The target is a DUF7344 domain-containing protein from Halomicroarcula, and the binder is a nanobody.

Target sequence: MAAQRSEPGPDELPERVVSDFLSADTCRVALSILDERGEPMVVEDLATAVVAARDDVAASDVTDGDRAAVCEELYDEHIPKLTATGVLSYDSMLGTVTLLRRGLVGRGRA

Starting nanobody, numbered sequentially from its first residue: QVQLQESGGGLVQAGGSLRLSCAASGITISRAVLAWYRQTPGKQRERIAIIFNDGGIDYVDSVKGRFTISRDDAKNTMYLQMNSLIPEDTAVYYCNLVGMRGPRELDFWGRGTQVTVSS

The predicted pose of the binder on its target:
Amino acid sequence: MAAQRSEPGPDELPERVVSDFLSADTCRVALSILDERGEPMVVEDLATAVVAARDDVAASDVTDGDRAAVCEELYDEHIPKLTATGVLSYDSMLGTVTLLRRGLVGRGRA
Amino acid sequence: QVQLQESGGGLVQAGGSLRLSCAASGITISRAVLAWYRQTPGKQRERIAIIFNDGGIDYVDSVKGRFTISRDDAKNTMYLQMNSLIPEDTAVYYCNLVGMRGPRELDFWGRGTQVTVSS
Repeated sequence: MAAQRSEPGPDELPERVVSDFLSADTCRVALSILDERGEPMVVEDLATAVVAARDDVAASDVTDGDRAAVCEELYDEHIPKLTATGVLSYDSMLGTVTLLRRGLVGRGRA
Repeated sequence: QVQLQESGGGLVQAGGSLRLSCAASGITISRAVLAWYRQTPGKQRERIAIIFNDGGIDYVDSVKGRFTISRDDAKNTMYLQMNSLIPEDTAVYYCNLVGMRGPRELDFWGRGTQVTVSS
């Protein structure tokens, strides 16, 4: 493919909005995990994975307190803005999030 | 009990300015997504400005450059500064709060405040 693509359609996120999301460590790490998994995750399981990644420990070593704190942060601070911008969908019956826009964090880790 | 109360609406001449306030009680706005909507007679309610809990802001084109949304988390209040008003801005303006409490989605609305712009 030699030609560059034109700018995507009307639902493309502005670069500053993406930069703001990635400036919060919990949000950036959560998005990276969802992108790597490529499947819906229960929010509590996502919280466990975030703690494990940030603390460099096995998921089985994550304490209930650390998981709960990240879970609360995801619900209270991140899921509302991520759903409002179309980055995630939230299923309140299953308690799951699904990534709708891939590649925001890229392949590297912060 | 969560309540949102708008104030600052009224009658203003074209070219004038108004500042709307939305005071929240029963919930802390600091983690919420906040928005202003307006509804003109005979039309559907539209979101005209949104401010995220991390400070990100977006506007519809019709108000860019004229309206400024802001939040003061210490006063638990959101604002809409409306400059260079035109008769087409005449509407009922509503504040909206969206957030989460654990897995529960929260979506609250104010009762609205009338803005009337005379030519």

Every structure and every binding outcome below is a prediction, drawn from a modelled interface and not from a measurement.

## Variant 1: D to N at position 54, M to W at position 100

With D to N at position 54 and M to W at position 100 in place, binding to the target is predicted to be weaker than for the running best, which here is the starting design. In that design, the binder's D54, in CDR2, forms a salt bridge with the target's K81. Its M100, in CDR3, rests against the target's Y75, P80 and Y90. The model gives no reliable placement for either new side chain. Tryptophan is much bulkier than methionine and may not fit, though that is an inference, and the pair can't be separated. Neither substitution is kept.

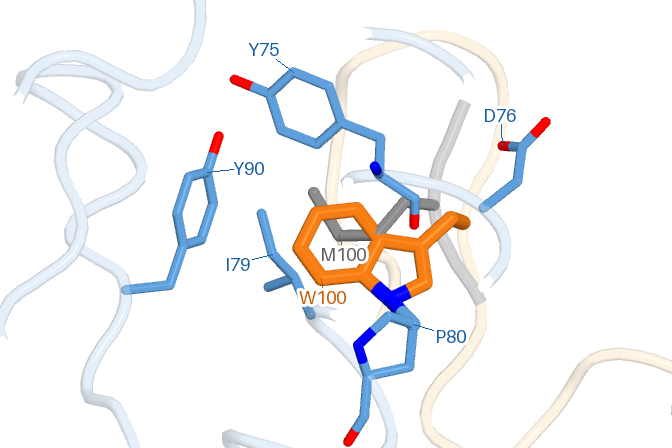
Close-up of M to W at position 100, with the old side chain in gray, the new one in orange and target residues including Y75, P80 and Y90 in blue. Here and below, any dashes link polar atoms that lie close in one sampled model; the text counts only contacts that most of the models share.

## Variant 2: N to D at position 53, M to F at position 100

If N to D at position 53 and M to F at position 100 go ahead together, the running best is expected to remain the better binder of the target. The side chain of the binder's N53, in CDR2, hydrogen-bonds to the backbone of the target's E77. Aspartate is similar in size but negatively charged, so it probably sits poorly beside an acidic residue. The phenylalanine at 100 replaces one nonpolar side chain with another, and its share of the loss is unknown. The model is unsure of both new contacts, and the starting design carries on unchanged.

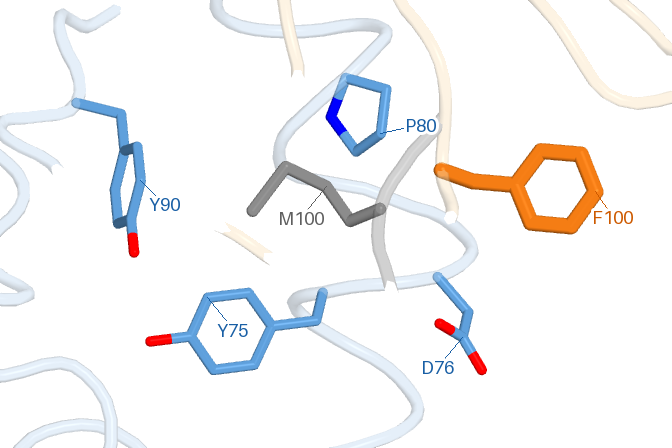
Close-up of M to F at position 100, with the target's Y75, D76, P80 and Y90.

## Variant 3: R to W at position 101, G to S at position 102

Predicted binding for R to W at position 101 with G to S at position 102: likely worse than that of the running best. Both residues are in CDR3. The binder's R101 has no lasting contact with the target, and G102 only grazes the target's Y75 and D76. With so little there to lose, the contacts don't explain the result, and the variant's own pose is too uncertain to help. Both positions stay as they were.

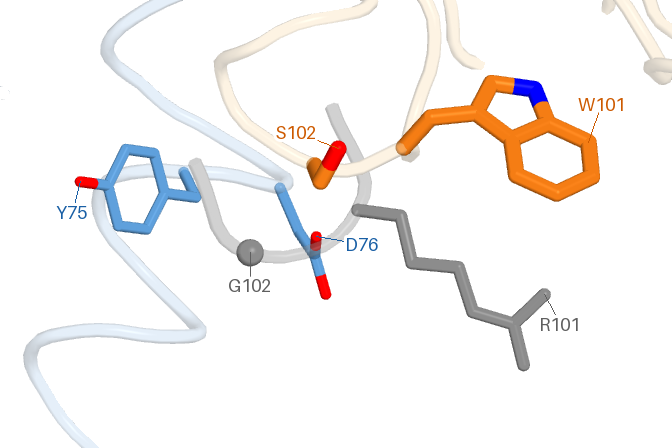
Close-up of R to W at position 101 and G to S at position 102, with the target's Y75 and D76.

## Variant 4: I to T at position 57

Bearing the I to T substitution at position 57, the binder is predicted to bind the target less strongly. I57 sits in CDR2, where its backbone, not its side chain, hydrogen-bonds to the target's R16. Threonine has a backbone too, so the loss of that bond can't be assumed. Threonine is smaller and more polar than isoleucine, which may matter here, but the contacts don't settle the question. Isoleucine stays.

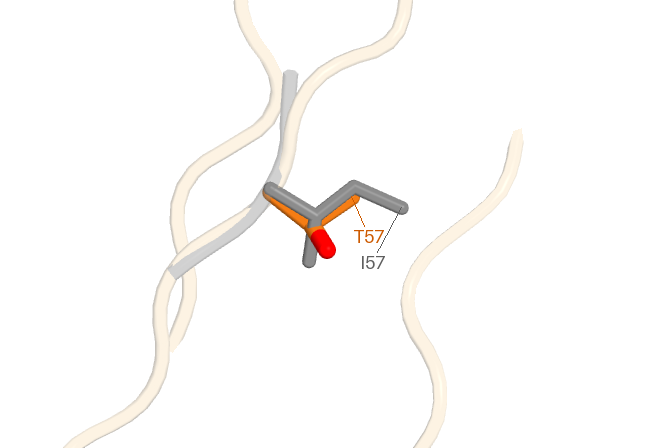
Close-up of I to T at position 57, with the variant laid onto the earlier design's pose and no target residue close enough to be drawn.

## Variant 5: N to L at position 53

With N to L at position 53 in place, binding to the target is modelled as weaker than for the running best. This substitution stands alone, so the loss belongs to it. The asparagine side chain hydrogen-bonds to the backbone of the target's E77, and leucine's side chain can't form hydrogen bonds at all. Losing that bond is the likely reason, although the variant's own contacts are not reliably modelled. Asparagine stays.

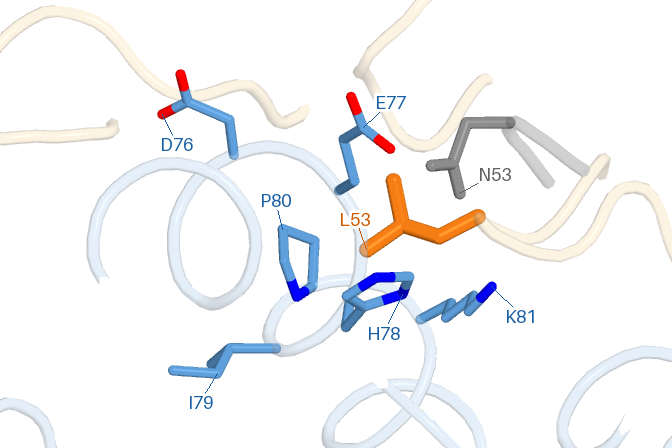
Close-up of N to L at position 53, with the variant laid onto the earlier design's pose and target residues including E77, P80 and K81.

## Variant 6: R to N at position 31, D to S at position 54

If R to N at position 31 and D to S at position 54 go ahead, the running best is expected to be outperformed as a binder of the target. On paper, the pair gives up a lot. The binder's R31, in CDR1, forms salt bridges with the target's D76 and E77, and N31 touches those residues only lightly. D54 loses its salt bridge with K81, while S54 gains a hydrogen bond to the target's D20. One plausible reason for the gain is that removing a negative charge near D20 eases repulsion. The two substitutions arrive together, so neither can claim the credit. Both are carried forward.

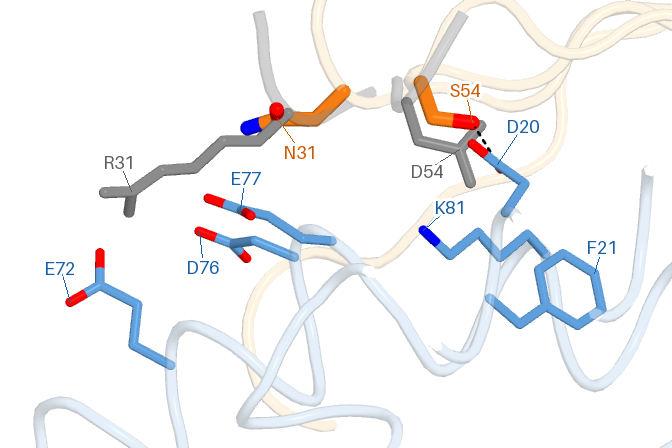
Close-up of R to N at position 31 and D to S at position 54, with target residues including D20, D76, E77 and K81.

## Variant 7: V to W at position 33

Predicted binding for V to W at position 33: likely far worse than that of the running best. The binder's V33, in CDR1, is a compact nonpolar side chain resting against the target's P80 and K81. Tryptophan is also largely nonpolar but much larger, so the likely problem is size. The model finds no dependable arrangement for it. Valine stays.

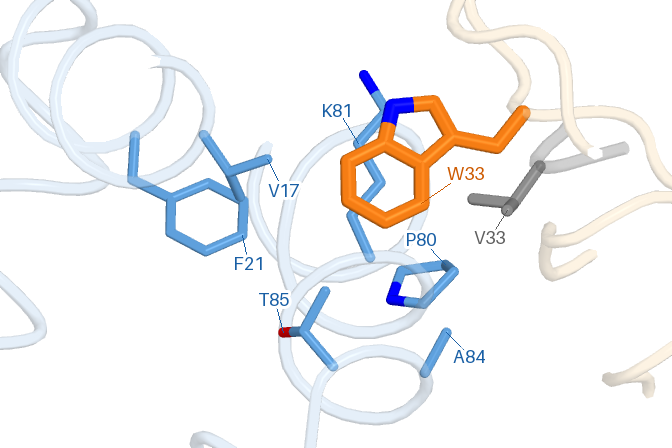
Close-up of V to W at position 33, with target residues including P80, K81 and A84.

## Variant 8: V to I at position 33, F to R at position 52

Bearing V to I at position 33 and F to R at position 52, the binder is predicted to bind the target much less strongly. The binder's F52, in CDR2, lies against the target's V17, F21, K81 and T85. Arginine brings a positive charge to a largely nonpolar patch that also contains a positive lysine, a likely mismatch. Isoleucine is only slightly larger than valine, but its effect can't be isolated. Neither substitution is kept.

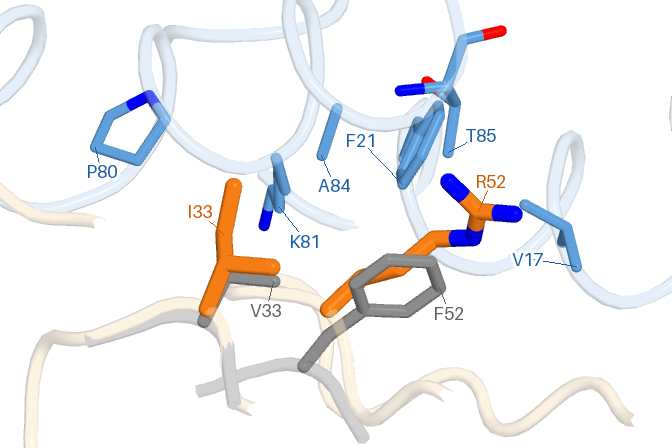
Close-up of V to I at position 33 and F to R at position 52, with the variant laid onto the earlier design's pose and target residues including V17, F21, K81 and T85.

## Variant 9: N to E at position 96

With N to E at position 96 in place, binding to the target is predicted to be far weaker than for the running best. The binder's N96 lies in CDR3 and has no lasting contact with the target. The substitution adds a negative charge, but nothing in the contacts shows why that should cost so much. Asparagine stays, with the reason left open.

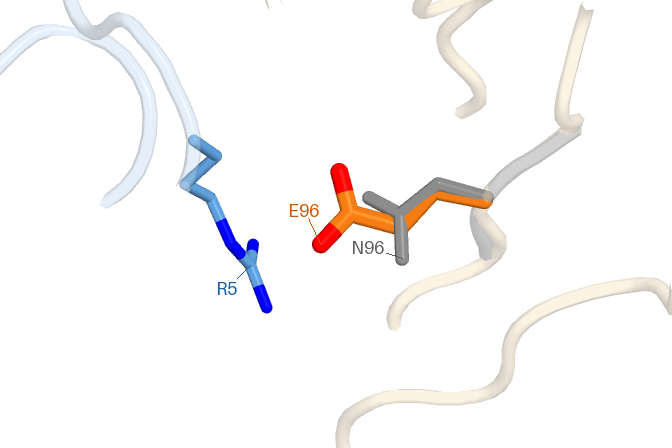
Close-up of N to E at position 96, with the variant laid onto the earlier design's pose and the target's R5.

## Variant 10: V to A at position 98, E to P at position 105

If V to A at position 98 and E to P at position 105 go ahead, the running best is expected to be outperformed as a binder of the target. Both positions are in CDR3. At 98, valine and alanine alike make only a slight contact with the target's P80. At 105, glutamate rests against the target's Y90, while proline covers both Y90 and S92. Elsewhere, the binder's D58 gains contact with the target's P14. An uncharged, nonpolar proline probably suits the face of a tyrosine better than a charged glutamate does, though the pair isn't separated. Both substitutions are carried forward.

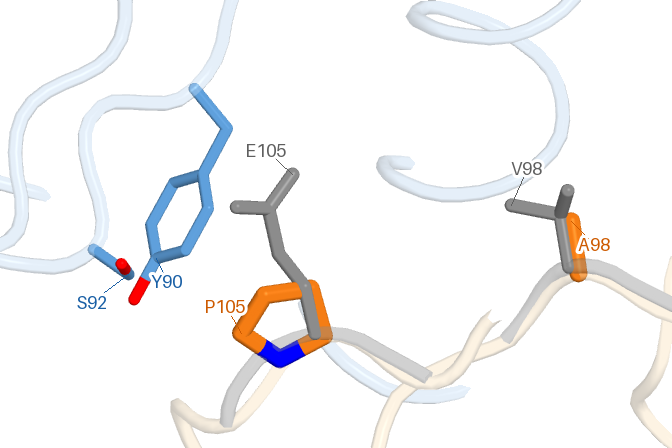
Close-up of V to A at position 98 and E to P at position 105, with the target's Y90 and S92.

## Variant 11: V to G at position 33, S to T at position 54

Predicted binding for V to G at position 33 with S to T at position 54: likely far worse than that of the running best. Glycine has no side chain to replace the one V33 lays against the target's P80 and K81, which is a likely part of the loss. Threonine keeps serine's hydroxyl but is bulkier, and whether it still reaches the target's D20 is unclear from the model. The running best keeps V33 and S54.

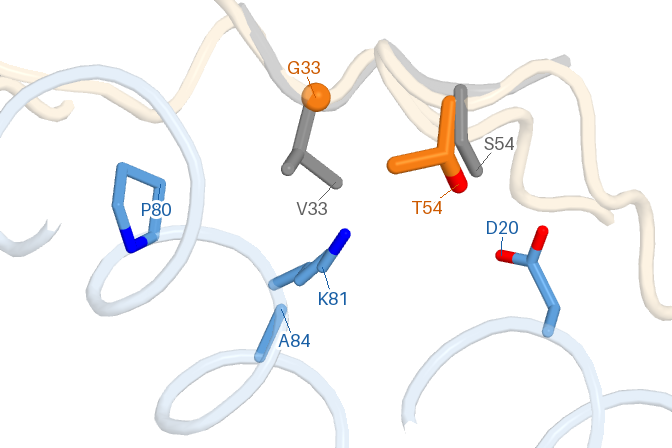
Close-up of V to G at position 33 and S to T at position 54, with the variant laid onto the earlier design's pose and the target's D20, P80, K81 and A84.

## Variant 12: S to N at position 54, P to H at position 105

Bearing S to N at position 54 and P to H at position 105, the binder is predicted to bind the target much less strongly. Before the change, S54 hydrogen-bonds to the target's D20, and P105 lies against Y90 and S92. Neither replacement has a trustworthy placement. Both are larger and more polar than what they replace, which may be the trouble, but the blame can't be divided. Serine and proline stay.

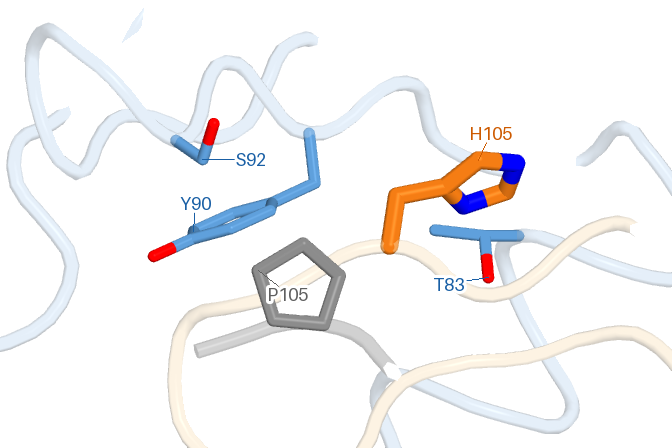
Close-up of P to H at position 105, with the target's T83, Y90 and S92.

## Variant 13: F to Y at position 52, P to L at position 105

With F to Y at position 52 and P to L at position 105 in place, binding to the target is expected to be far weaker than for the running best. Tyrosine is phenylalanine plus a hydroxyl, and that polar group may be unwelcome near the target's V17 and F21. Leucine at 105 is nonpolar, as proline is, yet the model can't place it against Y90 and S92 with any assurance. Which substitution does the damage is unknown, and neither is kept.

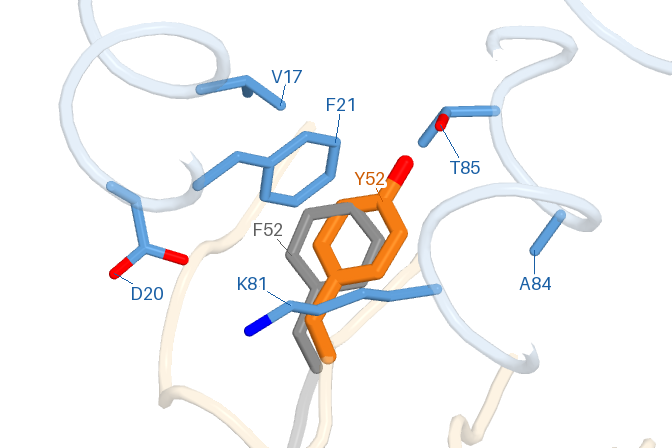
Close-up of F to Y at position 52, with the variant laid onto the earlier design's pose and target residues including V17, F21, K81 and T85.

## Variant 14: N to R at position 31, M to F at position 100

If N to R at position 31 and M to F at position 100 go ahead, the running best is expected to be roughly matched as a binder of the target. R31 regains a salt bridge with the target's D76. F100 keeps all of M100's contacts, with Y75, I79, P80 and Y90. Against that, the binder's D58 loses its contact with P14. Gains and losses may simply offset each other. With no predicted advantage, the running best keeps N31 and M100.

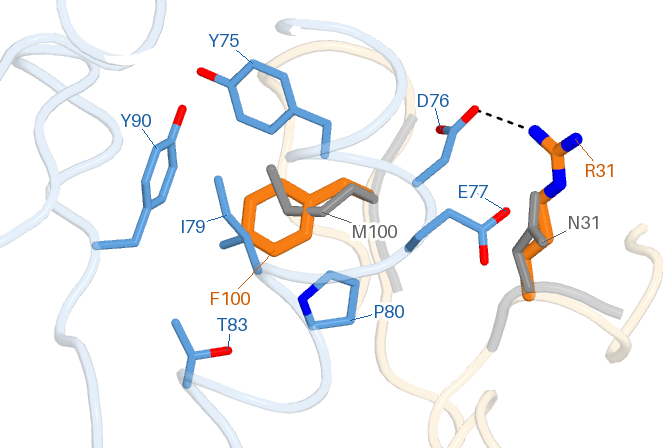
Close-up of N to R at position 31 and M to F at position 100, with target residues including Y75, D76, P80 and Y90.

## Variant 15: F to L at position 52

Predicted binding for F to L at position 52: likely better than that of the running best. Leucine gives up the contact with the target's V17 but keeps F21, K81 and T85, and the binder's V33 now also reaches the target's A84. Leucine is smaller than phenylalanine and still nonpolar, so it probably suits this patch while leaving more room for its neighbors. The substitution stands alone, so the gain is its own. L52 is carried forward.

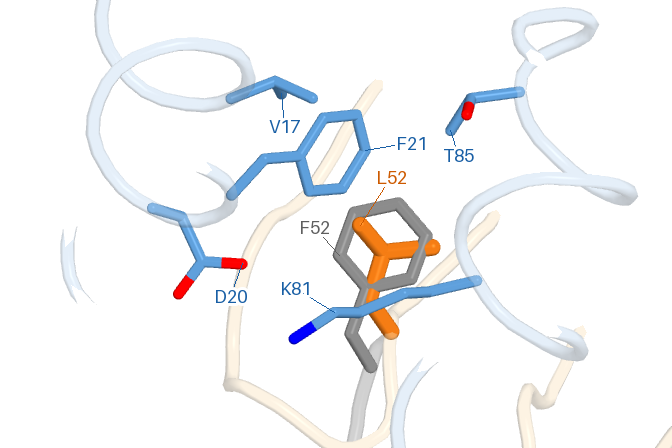
Close-up of F to L at position 52, with the target's V17, D20, F21, K81 and T85.

## Variant 16: S to N at position 54, P to S at position 105

Bearing S to N at position 54 and P to S at position 105, the binder is predicted to bind the target less strongly. This time the new contacts are clear. N54 leans on the target's K81 and no longer hydrogen-bonds to D20. S105 keeps only a light touch on Y90 and loses S92. Serine is smaller and more polar than proline, so it probably covers the tyrosine less well. Both positions revert to S54 and P105.

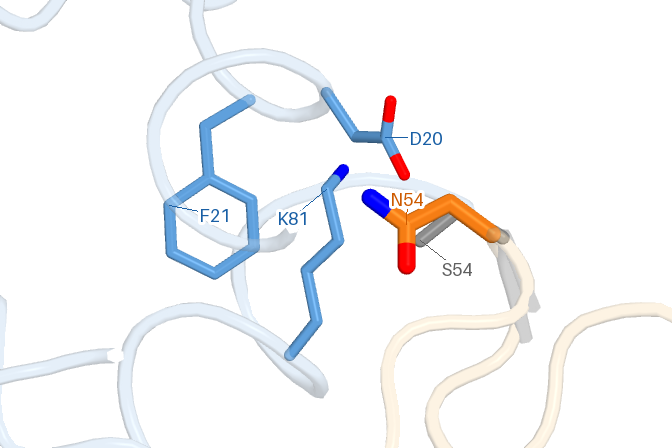
Close-up of S to N at position 54, with the target's D20, F21 and K81.

## Variant 17: N to K at position 53, A to V at position 98

With N to K at position 53 and A to V at position 98 in place, binding to the target is predicted to be far weaker than for the running best. K53 forms a salt bridge with the target's E77, but the asparagine's hydrogen bond to E77's backbone is gone, and the binder's L52 loses contact with T85. V98 touches P80 as lightly as A98 does. The new charge pairing apparently doesn't make up for what is lost, though the pair stays unseparated. N53 and A98 remain.

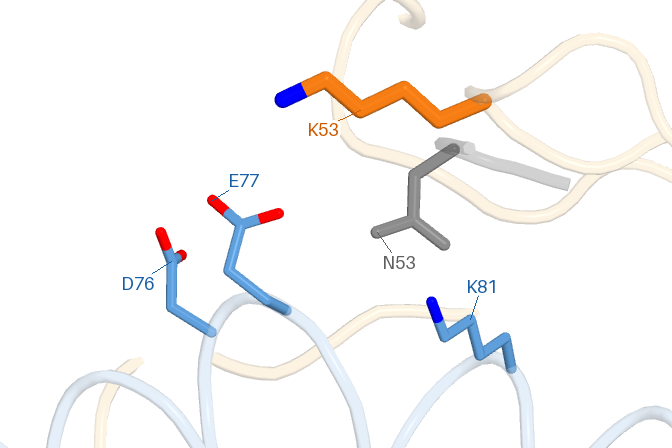
Close-up of N to K at position 53, with the target's D76, E77 and K81.

## Variant 18: L to E at position 52, G to N at position 99

If L to E at position 52 and G to N at position 99 go ahead, the running best is expected to be by far the better binder of the target. L52 lies against the target's F21, K81 and T85. Glutamate could in principle attract K81, but it also puts a charge beside F21, a likely cost. G99, in CDR3, only brushes P80, and the part asparagine plays there is unknown. Neither substitution is kept.

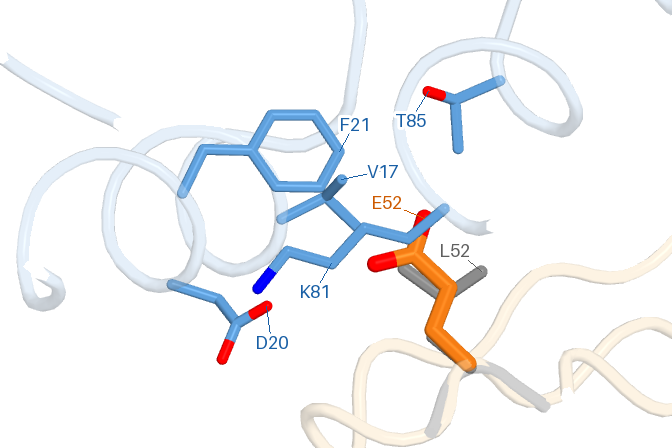
Close-up of L to E at position 52, with the variant laid onto the earlier design's pose and target residues including D20, F21, K81 and T85.

## Variant 19: S to A at position 54, D to Q at position 107

Predicted binding for S to A at position 54 with D to Q at position 107: likely better than that of the running best. A54 rests against the target's D20 and hydrogen-bonds to it through its own backbone. Nearby, the backbone of the binder's G55 also bonds to D20, L52 touches D20, and N53 gains a hydrogen bond to K81. In CDR3, D107 gives up a salt bridge with the target's R5, and Q107 makes no lasting contact. Alanine's small size may help the CDR2 loop settle against D20, but the two substitutions are not separated. Both are carried forward.

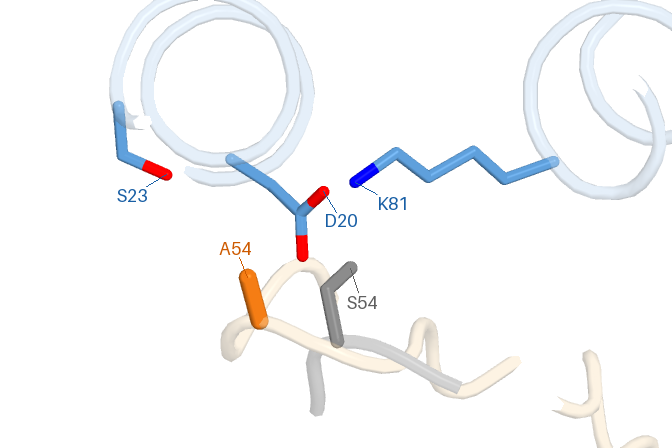
Close-up of S to A at position 54, with the target's D20, S23 and K81.

## The overall best

The last variant is the overall best, and it is predicted to bind far more strongly than the starting design. It differs from the start by R to N at 31, F to L at 52, D to A at 54, V to A at 98, E to P at 105 and D to Q at 107.

Final design: QVQLQESGGGLVQAGGSLRLSCAASGITISNAVLAWYRQTPGKQRERIAIILNAGGIDYVDSVKGRFTISRDDAKNTMYLQMNSLIPEDTAVYYCNLAGMRGPRPLQFWGRGTQVTVSS

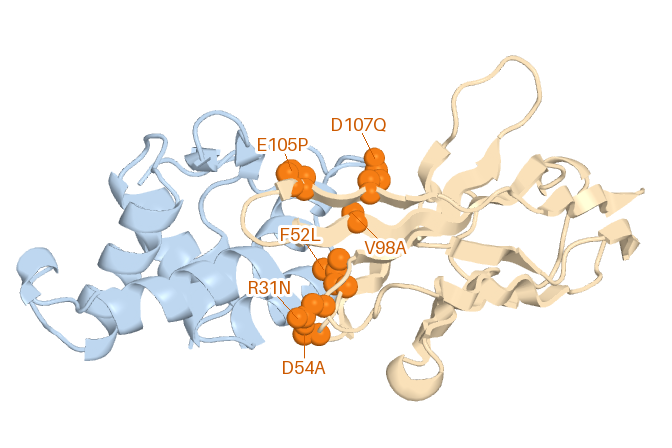
The whole final complex, with the target in pale blue, the binder in pale orange and the side chains that differ from the start as orange spheres.

## What this target wants from a binder

The predictions favor a snug, mostly nonpolar surface with a few well-placed hydrogen bonds. Position 33 wants valine, against P80 and K81: tryptophan alone is far worse, and isoleucine and glycine fail in pairs. Position 52 wants a nonpolar side chain, with leucine ahead of phenylalanine. Tyrosine, arginine and glutamate all fall well short there, though always with a partner.

Position 53 wants asparagine, whose side chain bonds to the backbone of E77. Leucine alone is worse, and aspartate and lysine lose in pairs. Position 54 seems to want something small beside D20: serine and then alanine arrive with gains, while asparagine appears in three losing pairs and threonine in one. Position 57 favors isoleucine over threonine.

In CDR3, position 100 wants a nonpolar side chain against Y75, P80 and Y90. Methionine is the safe choice, phenylalanine has a mixed record, and tryptophan loses in its one pair. Proline at 105 covers Y90 and S92, and histidine, leucine and serine all lose there in pairs. The backbone of P103 also bonds to Y90.

What to avoid is bulk at 33, charge or added polarity at 52, and trading N53 for a charge. Salt bridges are no guarantee: the final design has lost those of R31, D54 and D107, yet is predicted to bind better. Position 96 is best left alone, even though the contacts don't say why.